Scientist: The target is chromophore lyase CpcT/CpeT 2 from Gloeobacter violaceus: MSSHNLVTLVSWLAGDFSNREQAWDAPAFFSHIRLCMRPLPWQVFEGYGLYSEQADDYDWAHPYRIVVLNLVEQPDGIIECRNYALKDTAPYLGAAREAERARLHRLTPEQLEPLPGCTFLFKREGSLFRGRVRPGKGCRVFRKGRDTYLDGEATVSADYYKSIDRGRDLESDEQVWGSVSGPFHFTKQVDFAPEVLALARP

The starting nanobody, numbered sequentially along its chain, is: EVQLVESGGGLVQPGRSLTLSCAASGFISSDDTMGWYRQAPGKQRELVAAIRGSYTQYADSVKGRFTISRDNAKNSIYLQMNSLRPEDTALYYCARSDFFDYPEFVVWGQGTQVTVSS

Folding the sequences together gives this model.
Amino acid sequence: MSSHNLVTLVSWLAGDFSNREQAWDAPAFFSHIRLCMRPLPWQVFEGYGLYSEQADDYDWAHPYRIVVLNLVEQPDGIIECRNYALKDTAPYLGAAREAERARLHRLTPEQLEPLPGCTFLFKREGSLFRGRVRPGKGCRVFRKGRDTYLDGEATVSADYYKSIDRGRDLESDEQVWGSVSGPFHFTKQVDFAPEVLALARP
Amino acid sequence: EVQLVESGGGLVQPGRSLTLSCAASGFISSDDTMGWYRQAPGKQRELVAAIRGSYTQYADSVKGRFTISRDNAKNSIYLQMNSLRPEDTALYYCARSDFFDYPEFVVWGQGTQVTVSS
Repeated sequence: MSSHNLVTLVSWLAGDFSNREQAWDAPAFFSHIRLCMRPLPWQVFEGYGLYSEQADDYDWAHPYRIVVLNLVEQPDGIIECRNYALKDTAPYLGAAREAERARLHRLTPEQLEPLPGCTFLFKREGSLFRGRVRPGKGCRVFRKGRDTYLDGEATVSADYYKSIDRGRDLESDEQVWGSVSGPFHFTKQVDFAPEVLALARP
Repeated sequence: EVQLVESGGGLVQPGRSLTLSCAASGFISSDDTMGWYRQAPGKQRELVAAIRGSYTQYADSVKGRFTISRDNAKNSIYLQMNSLRPEDTALYYCARSDFFDYPEFVVWGQGTQVTVSS
């Protein structure tokens, strides 16, 4: 059963986002990043899902991060943002921005690999949601010969999405990838909340 | 792999100046972001200043007092710290962020201690 908070969070996340003003104002601190989170058909999870592509603006045809999300509210009011990898990303590159979502309508659960250590835990805090990767260093990312884990945080409101991904060395906890200049401040360029609100069906 | 070595830290009185240096072993592109960060005991590492190409940016707490600069011929960056205050006391780190390998990889130096005390 979805609550007001669950539908609100999914609706606020559903968008094609950019940190354009931040990147223009502070180019030594931030690259211009695009983040597109597109609602999935209800049937993928029997619930709310988002297909997410993240890229540098100058090369957004080649996303550096693709993730599929399932948002589920728990009895205690915490909203889990459960992360899945696509087993094969190649057929889906660019699918988040397709007007008709044709390729996303063909996505099936069998194409997904769960990443349970990467779940973000969101809690409503007044006019916003705050989320963090679940504790335990379970979101493992191997990059350039290093075992790392994601230490990620997000803040979501009606007006913006802030996120910071800190990739930490598993042994030393030293940050070895991701932003060292603070969170990216994303604003919606295209709003996909109507597609979330249209997902009314058992 | 690029290595970064900071120098120039020390004990100084409030109001005085210091210059920190960071020398890189290996090539640093002008398109990379080089920056200075600081960490006081019990606090998180915080951004102080960064330079990328001709762009410079500063944390609000140091604007007008600190200046970052870059000497490509010496493969080095510098932090000129004027009008030092006790709250500037910290271990200062140099870092390099590779903007062309997203999410950007970060290389840190070992740090140099700055202590501002009367």

All structures and outcomes here are computed rather than measured.

Would the binder's Phe105Glu variant be preferred over the starting design, our reference, for engaging the target?

Colleague: No, the reference is predicted to bind far better. Phe105, in CDR3, rests against the target's Arg143 and Lys144. Glutamate makes a salt bridge with Lys144 but gives up that packing, which suggests that a complementary charge cannot replace the ring.

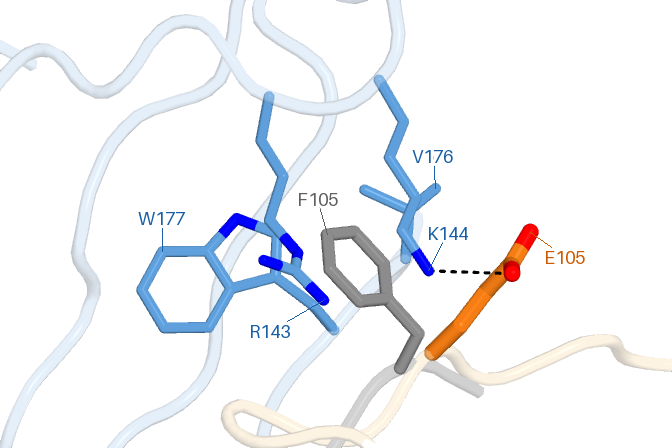
Phe105Glu, with the old side chain gray, the new one orange, and target Arg143, Lys144, Val176 and Trp177 blue. Each close-up shows one of several predicted models, with close polar atoms joined by dashes; the text follows the consensus of the predictions, so the two can differ.

Scientist: Assume Thr33Ile, Ser97Ala and Tyr102Arg are introduced together. Is binding predicted to drop?

Colleague: No, it's predicted to stay level. In CDR1, isoleucine trades a hydrogen bond to the target's Ala28 backbone for nonpolar contact with its Phe29 and Val180. In CDR3, Ala97 settles against that valine, and Arg102 pairs with target Asp56. Framework Leu47 loses contacts, so gains and losses may cancel.

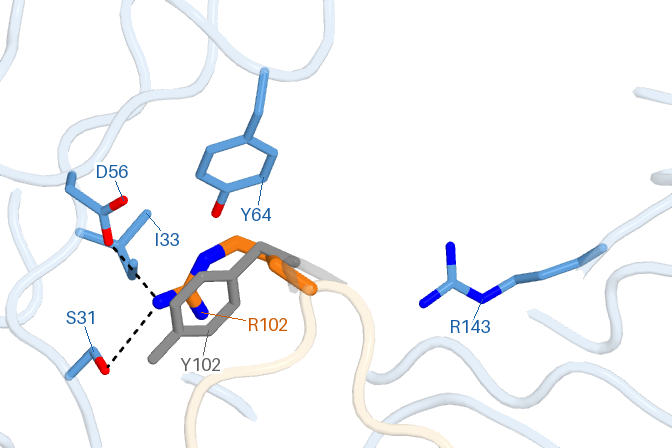
Tyr102Arg with target Ser31, Ile33, Asp56 and Tyr64.

Scientist: Would the Ala50Phe variant bind better or worse than the reference?

Colleague: Far worse, by the prediction. Ala50, in CDR2, sits against target Phe29. With phenylalanine the binder cannot be placed reliably, so crowding by the larger side chain is only a plausible guess.

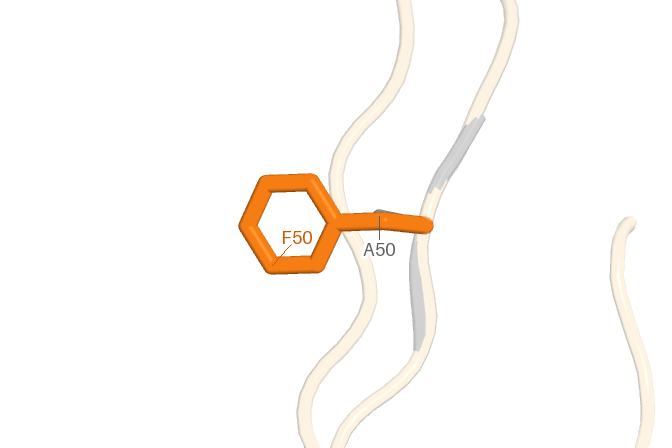
Ala50Phe, with the old binder laid onto the new pose and no target residue near enough to draw.

Scientist: Which direction does affinity move with Tyr58Trp?

Colleague: Nowhere; the predicted affinity stays put. Either ring at this CDR2 position only grazes target Phe29, so there is probably little to gain or lose.

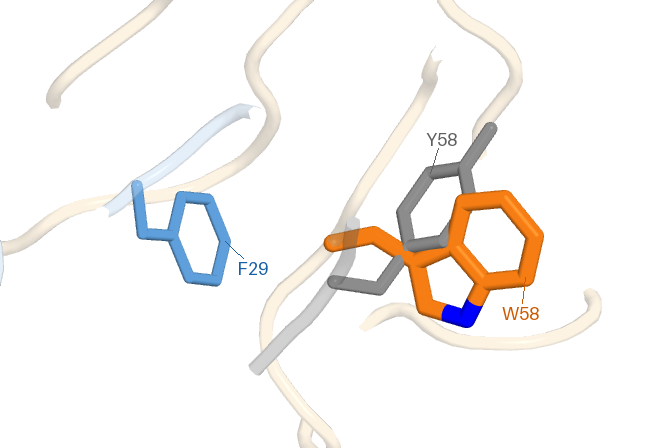
Tyr58Trp with target Phe29.

Scientist: Would Asp101Trp be preferred over the reference?

Colleague: No, it's expected to bind far worse. Asp101, in CDR3, forms salt bridges with the target's Arg143 and Lys144. Tryptophan lies against Arg143 but offers no negative charge, and losing that pairing likely explains the drop.

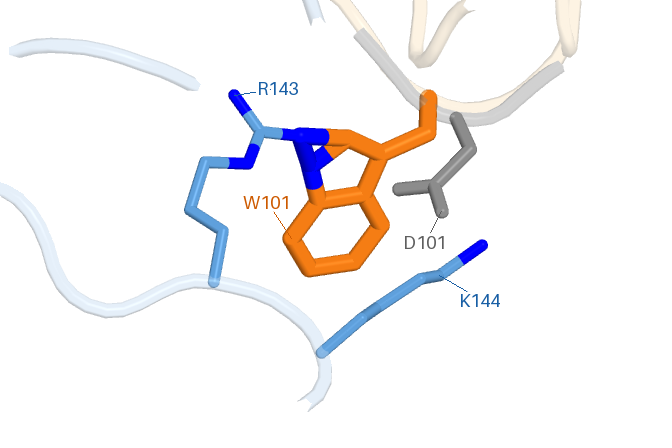
Asp101Trp with target Arg143 and Lys144.

Scientist: Suppose Thr33Phe, Ile51Val and Phe99Val go in. Is binding predicted to fall?

Colleague: No, it's predicted to hold steady. Binder Phe33 lies against target Phe29 and Val180 in place of threonine's hydrogen bond, while framework Tyr37 and Trp108 lose their packing against Val180. Position 51 in CDR2 stays marginal, and position 99 in CDR3 goes from glancing contact to nothing lasting. The packing seems mostly to be redistributed.

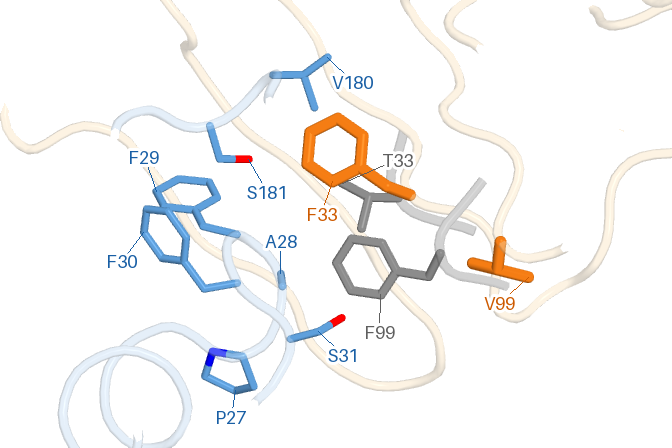
Thr33Phe and Phe99Val with target Ala28, Phe29, Phe30, Ser31 and Val180.

Scientist: Would Phe99Tyr bind better or worse than the reference?

Colleague: Neither; it's modelled as about the same. Phenylalanine only skims target residues 29 to 31, whereas tyrosine lies against the target's Ser31 and Tyr58. However, framework Arg45 loses its salt bridge with target Glu174, which may offset the closer fit.

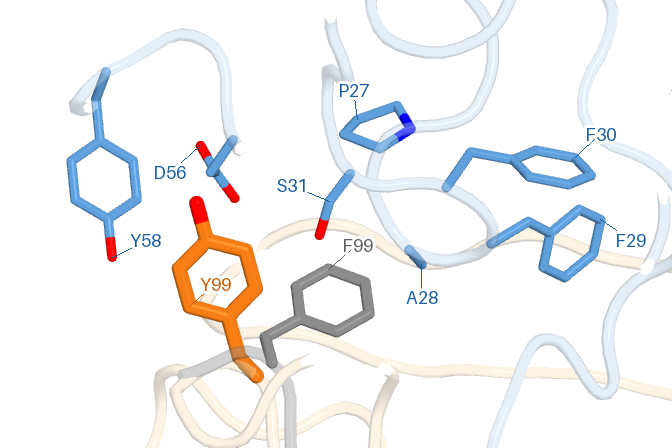
Phe99Tyr with target Phe29, Phe30, Ser31 and Tyr58.

Scientist: Which way does affinity move with Phe105Met?

Colleague: Downward in the prediction, so the starting design remains the reference. Methionine reaches the same target residues, Arg143 and Lys144. Hydrophobicity alone seems insufficient: a flat ring may fit their long side chains better than a flexible chain, and its face can attract their positive charges.

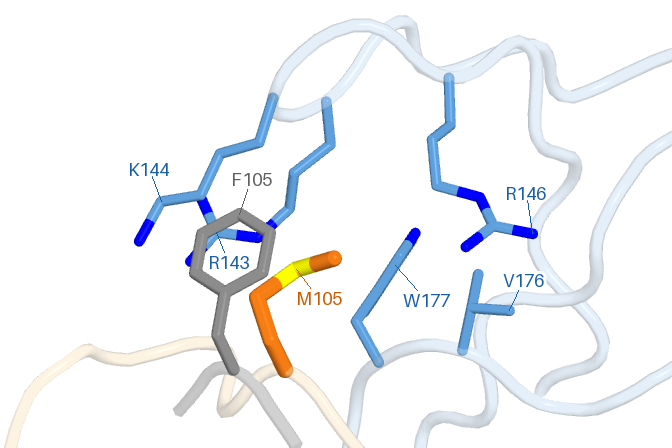
Phe105Met with target Arg143, Lys144, Arg146 and Trp177.

Scientist: Would Phe105Tyr be preferred for engaging the target?

Colleague: Yes, it's predicted to bind better, and it becomes the reference. Tyrosine keeps a ring against target Arg143 and Lys144, and binder Phe99 now meets target Phe29. The hydroxyl may suit these charged surroundings, although no new hydrogen bond appears that would explain the gain.

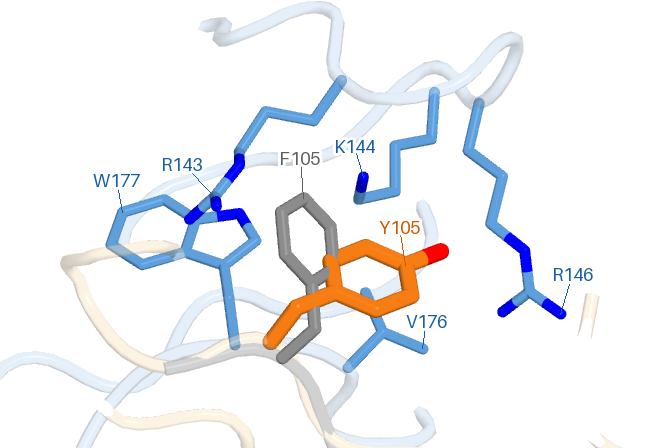
Phe105Tyr with target Arg143, Lys144, Arg146 and Trp177.

Scientist: Assume the next step adds Tyr55Gly, Tyr102Arg and Pro103Ile. Is binding predicted to drop?

Colleague: No, it's predicted to rise slightly, and all three carry forward. Arg102 gives up tyrosine's contact with target Ile33, stays against its Tyr64 and forms a salt bridge with its Asp56. Beside it in CDR3, proline touches target Tyr64 and Trp177 and bonds to Arg143 through its backbone, whereas isoleucine leans on Arg143 and Trp177. In CDR2, Gly55 lets go of target Pro27. The pose also shifts, and no single substitution can take the credit.

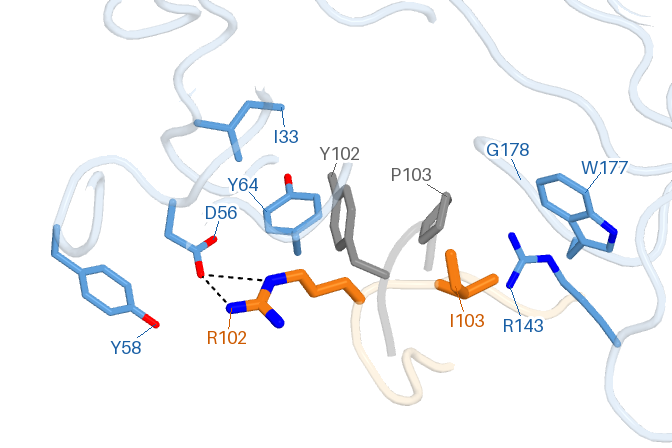
Tyr102Arg and Pro103Ile with target Asp56, Tyr64, Arg143 and Trp177.

Scientist: Would Phe100Val bind better or worse than this reference?

Colleague: Slightly better, as computed, so it is kept. Phe100, in CDR3, presses against target Lys144, which valine hardly reaches. The contacts don't explain the improvement.

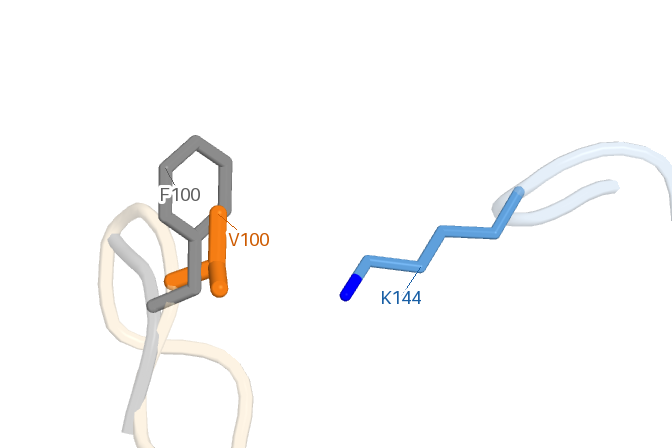
Phe100Val with target Lys144.

Scientist: Where does affinity go with Gln57Leu, Asp98Thr and Phe99Ile?

Colleague: It's expected to stay put. In CDR2, Gln57 touches target Phe29 and hydrogen-bonds to the backbone of target Ser181; leucine loses that bond but lies against both residues. Binder positions 98 and 99 have no lasting hold on the target before or after.

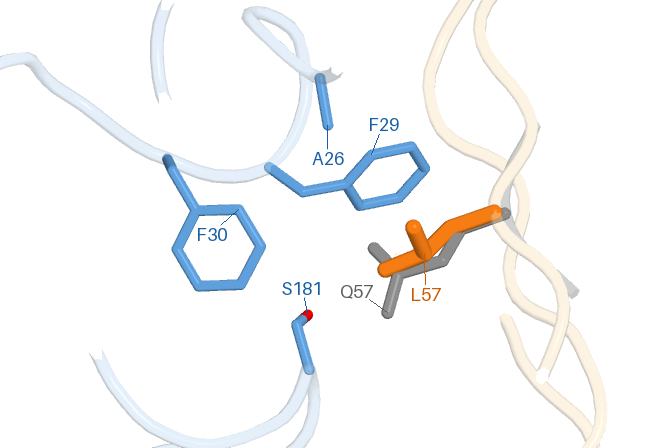
Gln57Leu with target Ala26, Phe29, Phe30 and Ser181.

Scientist: Would Gln57Leu alone be preferred over the reference?

Colleague: No; neither is predicted to bind better, so glutamine stays. Leucine again rests on target Phe29 and Ser181, suggesting that its nonpolar contact roughly repays the lost hydrogen bond.

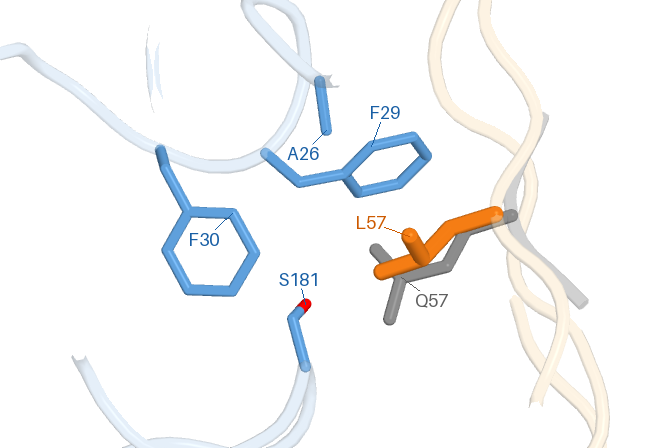
Gln57Leu beside target Phe29 and Ser181.

Scientist: Suppose Thr56Lys, Glu104Ile and Tyr105Phe are introduced. Is binding predicted to drop?

Colleague: Yes, it's predicted to drop steeply. In the reference, CDR2's Thr56 brushes target Phe29, Glu104 pairs backbone to backbone with target Gly178, and Tyr105 lies against target Arg143, Lys144 and Trp177. The variant has no trustworthy pose to compare. Undoing the favorable tyrosine may contribute, but the effects cannot be separated.

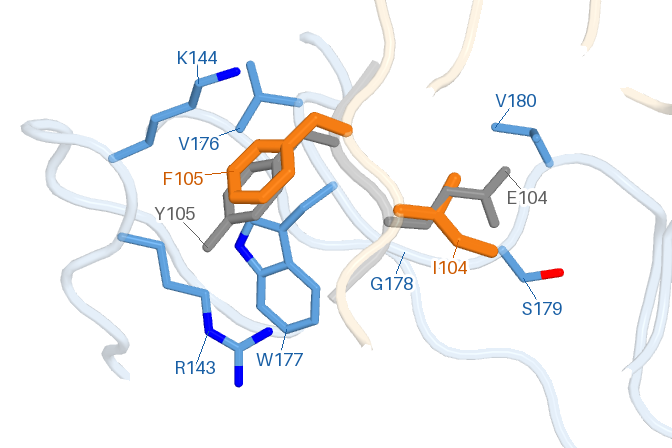
Glu104Ile and Tyr105Phe with target Arg143, Lys144, Trp177 and Gly178.

Scientist: Would a variant with Ser30Ile, Gly55Ser and Tyr105Phe bind better or worse?

Colleague: Worse than the reference, according to the prediction. Position 30 in CDR1 makes no stable contact either way, Ser55 reaches target Phe29, and Phe105 keeps the target's Lys144 and Trp177 but loses Arg143. That fits the earlier preference for tyrosine, though this step doesn't isolate it.

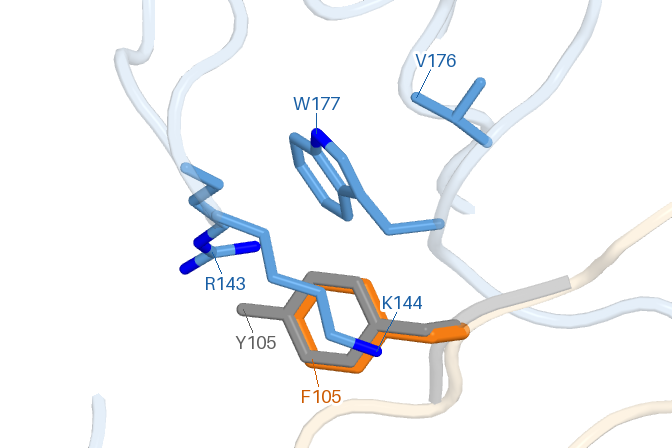
Tyr105Phe with target Arg143, Lys144, Val176 and Trp177.

Scientist: Which direction does affinity move with Thr33Ile, Thr56Leu and Gln57Leu?

Colleague: Slightly upward, as modelled, and all three are kept. Binder Ile33 and Leu57 sit against target Phe29, as their predecessors do, while Leu56 stays at its fringe and the hydrogen bond to target Ser181 goes. More hydrophobic surroundings may suit that ring. Gln57Leu alone is neutral, so the gain presumably involves the other substitutions or the combination.

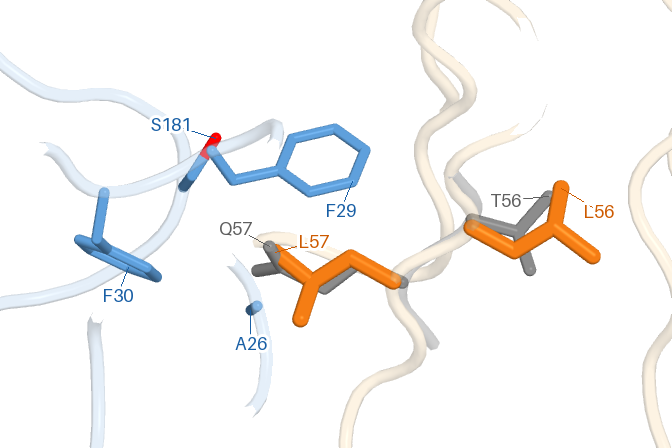
Gln57Leu and Thr56Leu with target Ala26, Phe29, Phe30 and Ser181.

Scientist: Which design comes out best overall?

Colleague: The one carrying Thr33Ile, Tyr55Gly, Thr56Leu, Gln57Leu, Phe100Val, Tyr102Arg, Pro103Ile and Phe105Tyr. It is predicted to bind far better than the start, with a confidently modelled interface: EVQLVESGGGLVQPGRSLTLSCAASGFISSDDIMGWYRQAPGKQRELVAAIRGSGLLYADSVKGRFTISRDNAKNSIYLQMNSLRPEDTALYYCARSDFVDRIEYVVWGQGTQVTVSS

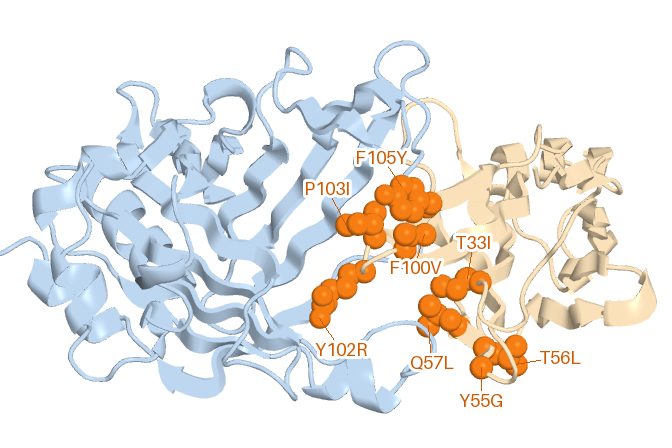
The whole final complex, with the target pale blue, the binder pale orange and side chains that differ from the start as orange spheres.

Scientist: So what does this target want from a binder?

Colleague: The predictions favor an aromatic ring at binder position 105, with tyrosine the best of those tried, against the target's Arg143, Lys144 and Trp177. On either side, binder Glu104 and Val106 make backbone hydrogen bonds with target Gly178 and Val176, while framework Tyr37 and Trp108 cover target Val180. Arginine at 102, facing target Asp56, and isoleucine at 103, against target Trp177, are favored as part of a combination.

Around target Phe29, the predictions lean toward nonpolar side chains at binder positions 33, 56 and 57 as a group, alongside a small Ala50 and an Arg52 that bonds to the target's Ala28 backbone. They also slightly prefer valine to phenylalanine at 100.

They disfavor glutamate or methionine at 105, phenylalanine's bulk at 50, and exchanging aspartate for tryptophan at 101, at least in the starting design, where that aspartate pairs with the target's positive charges.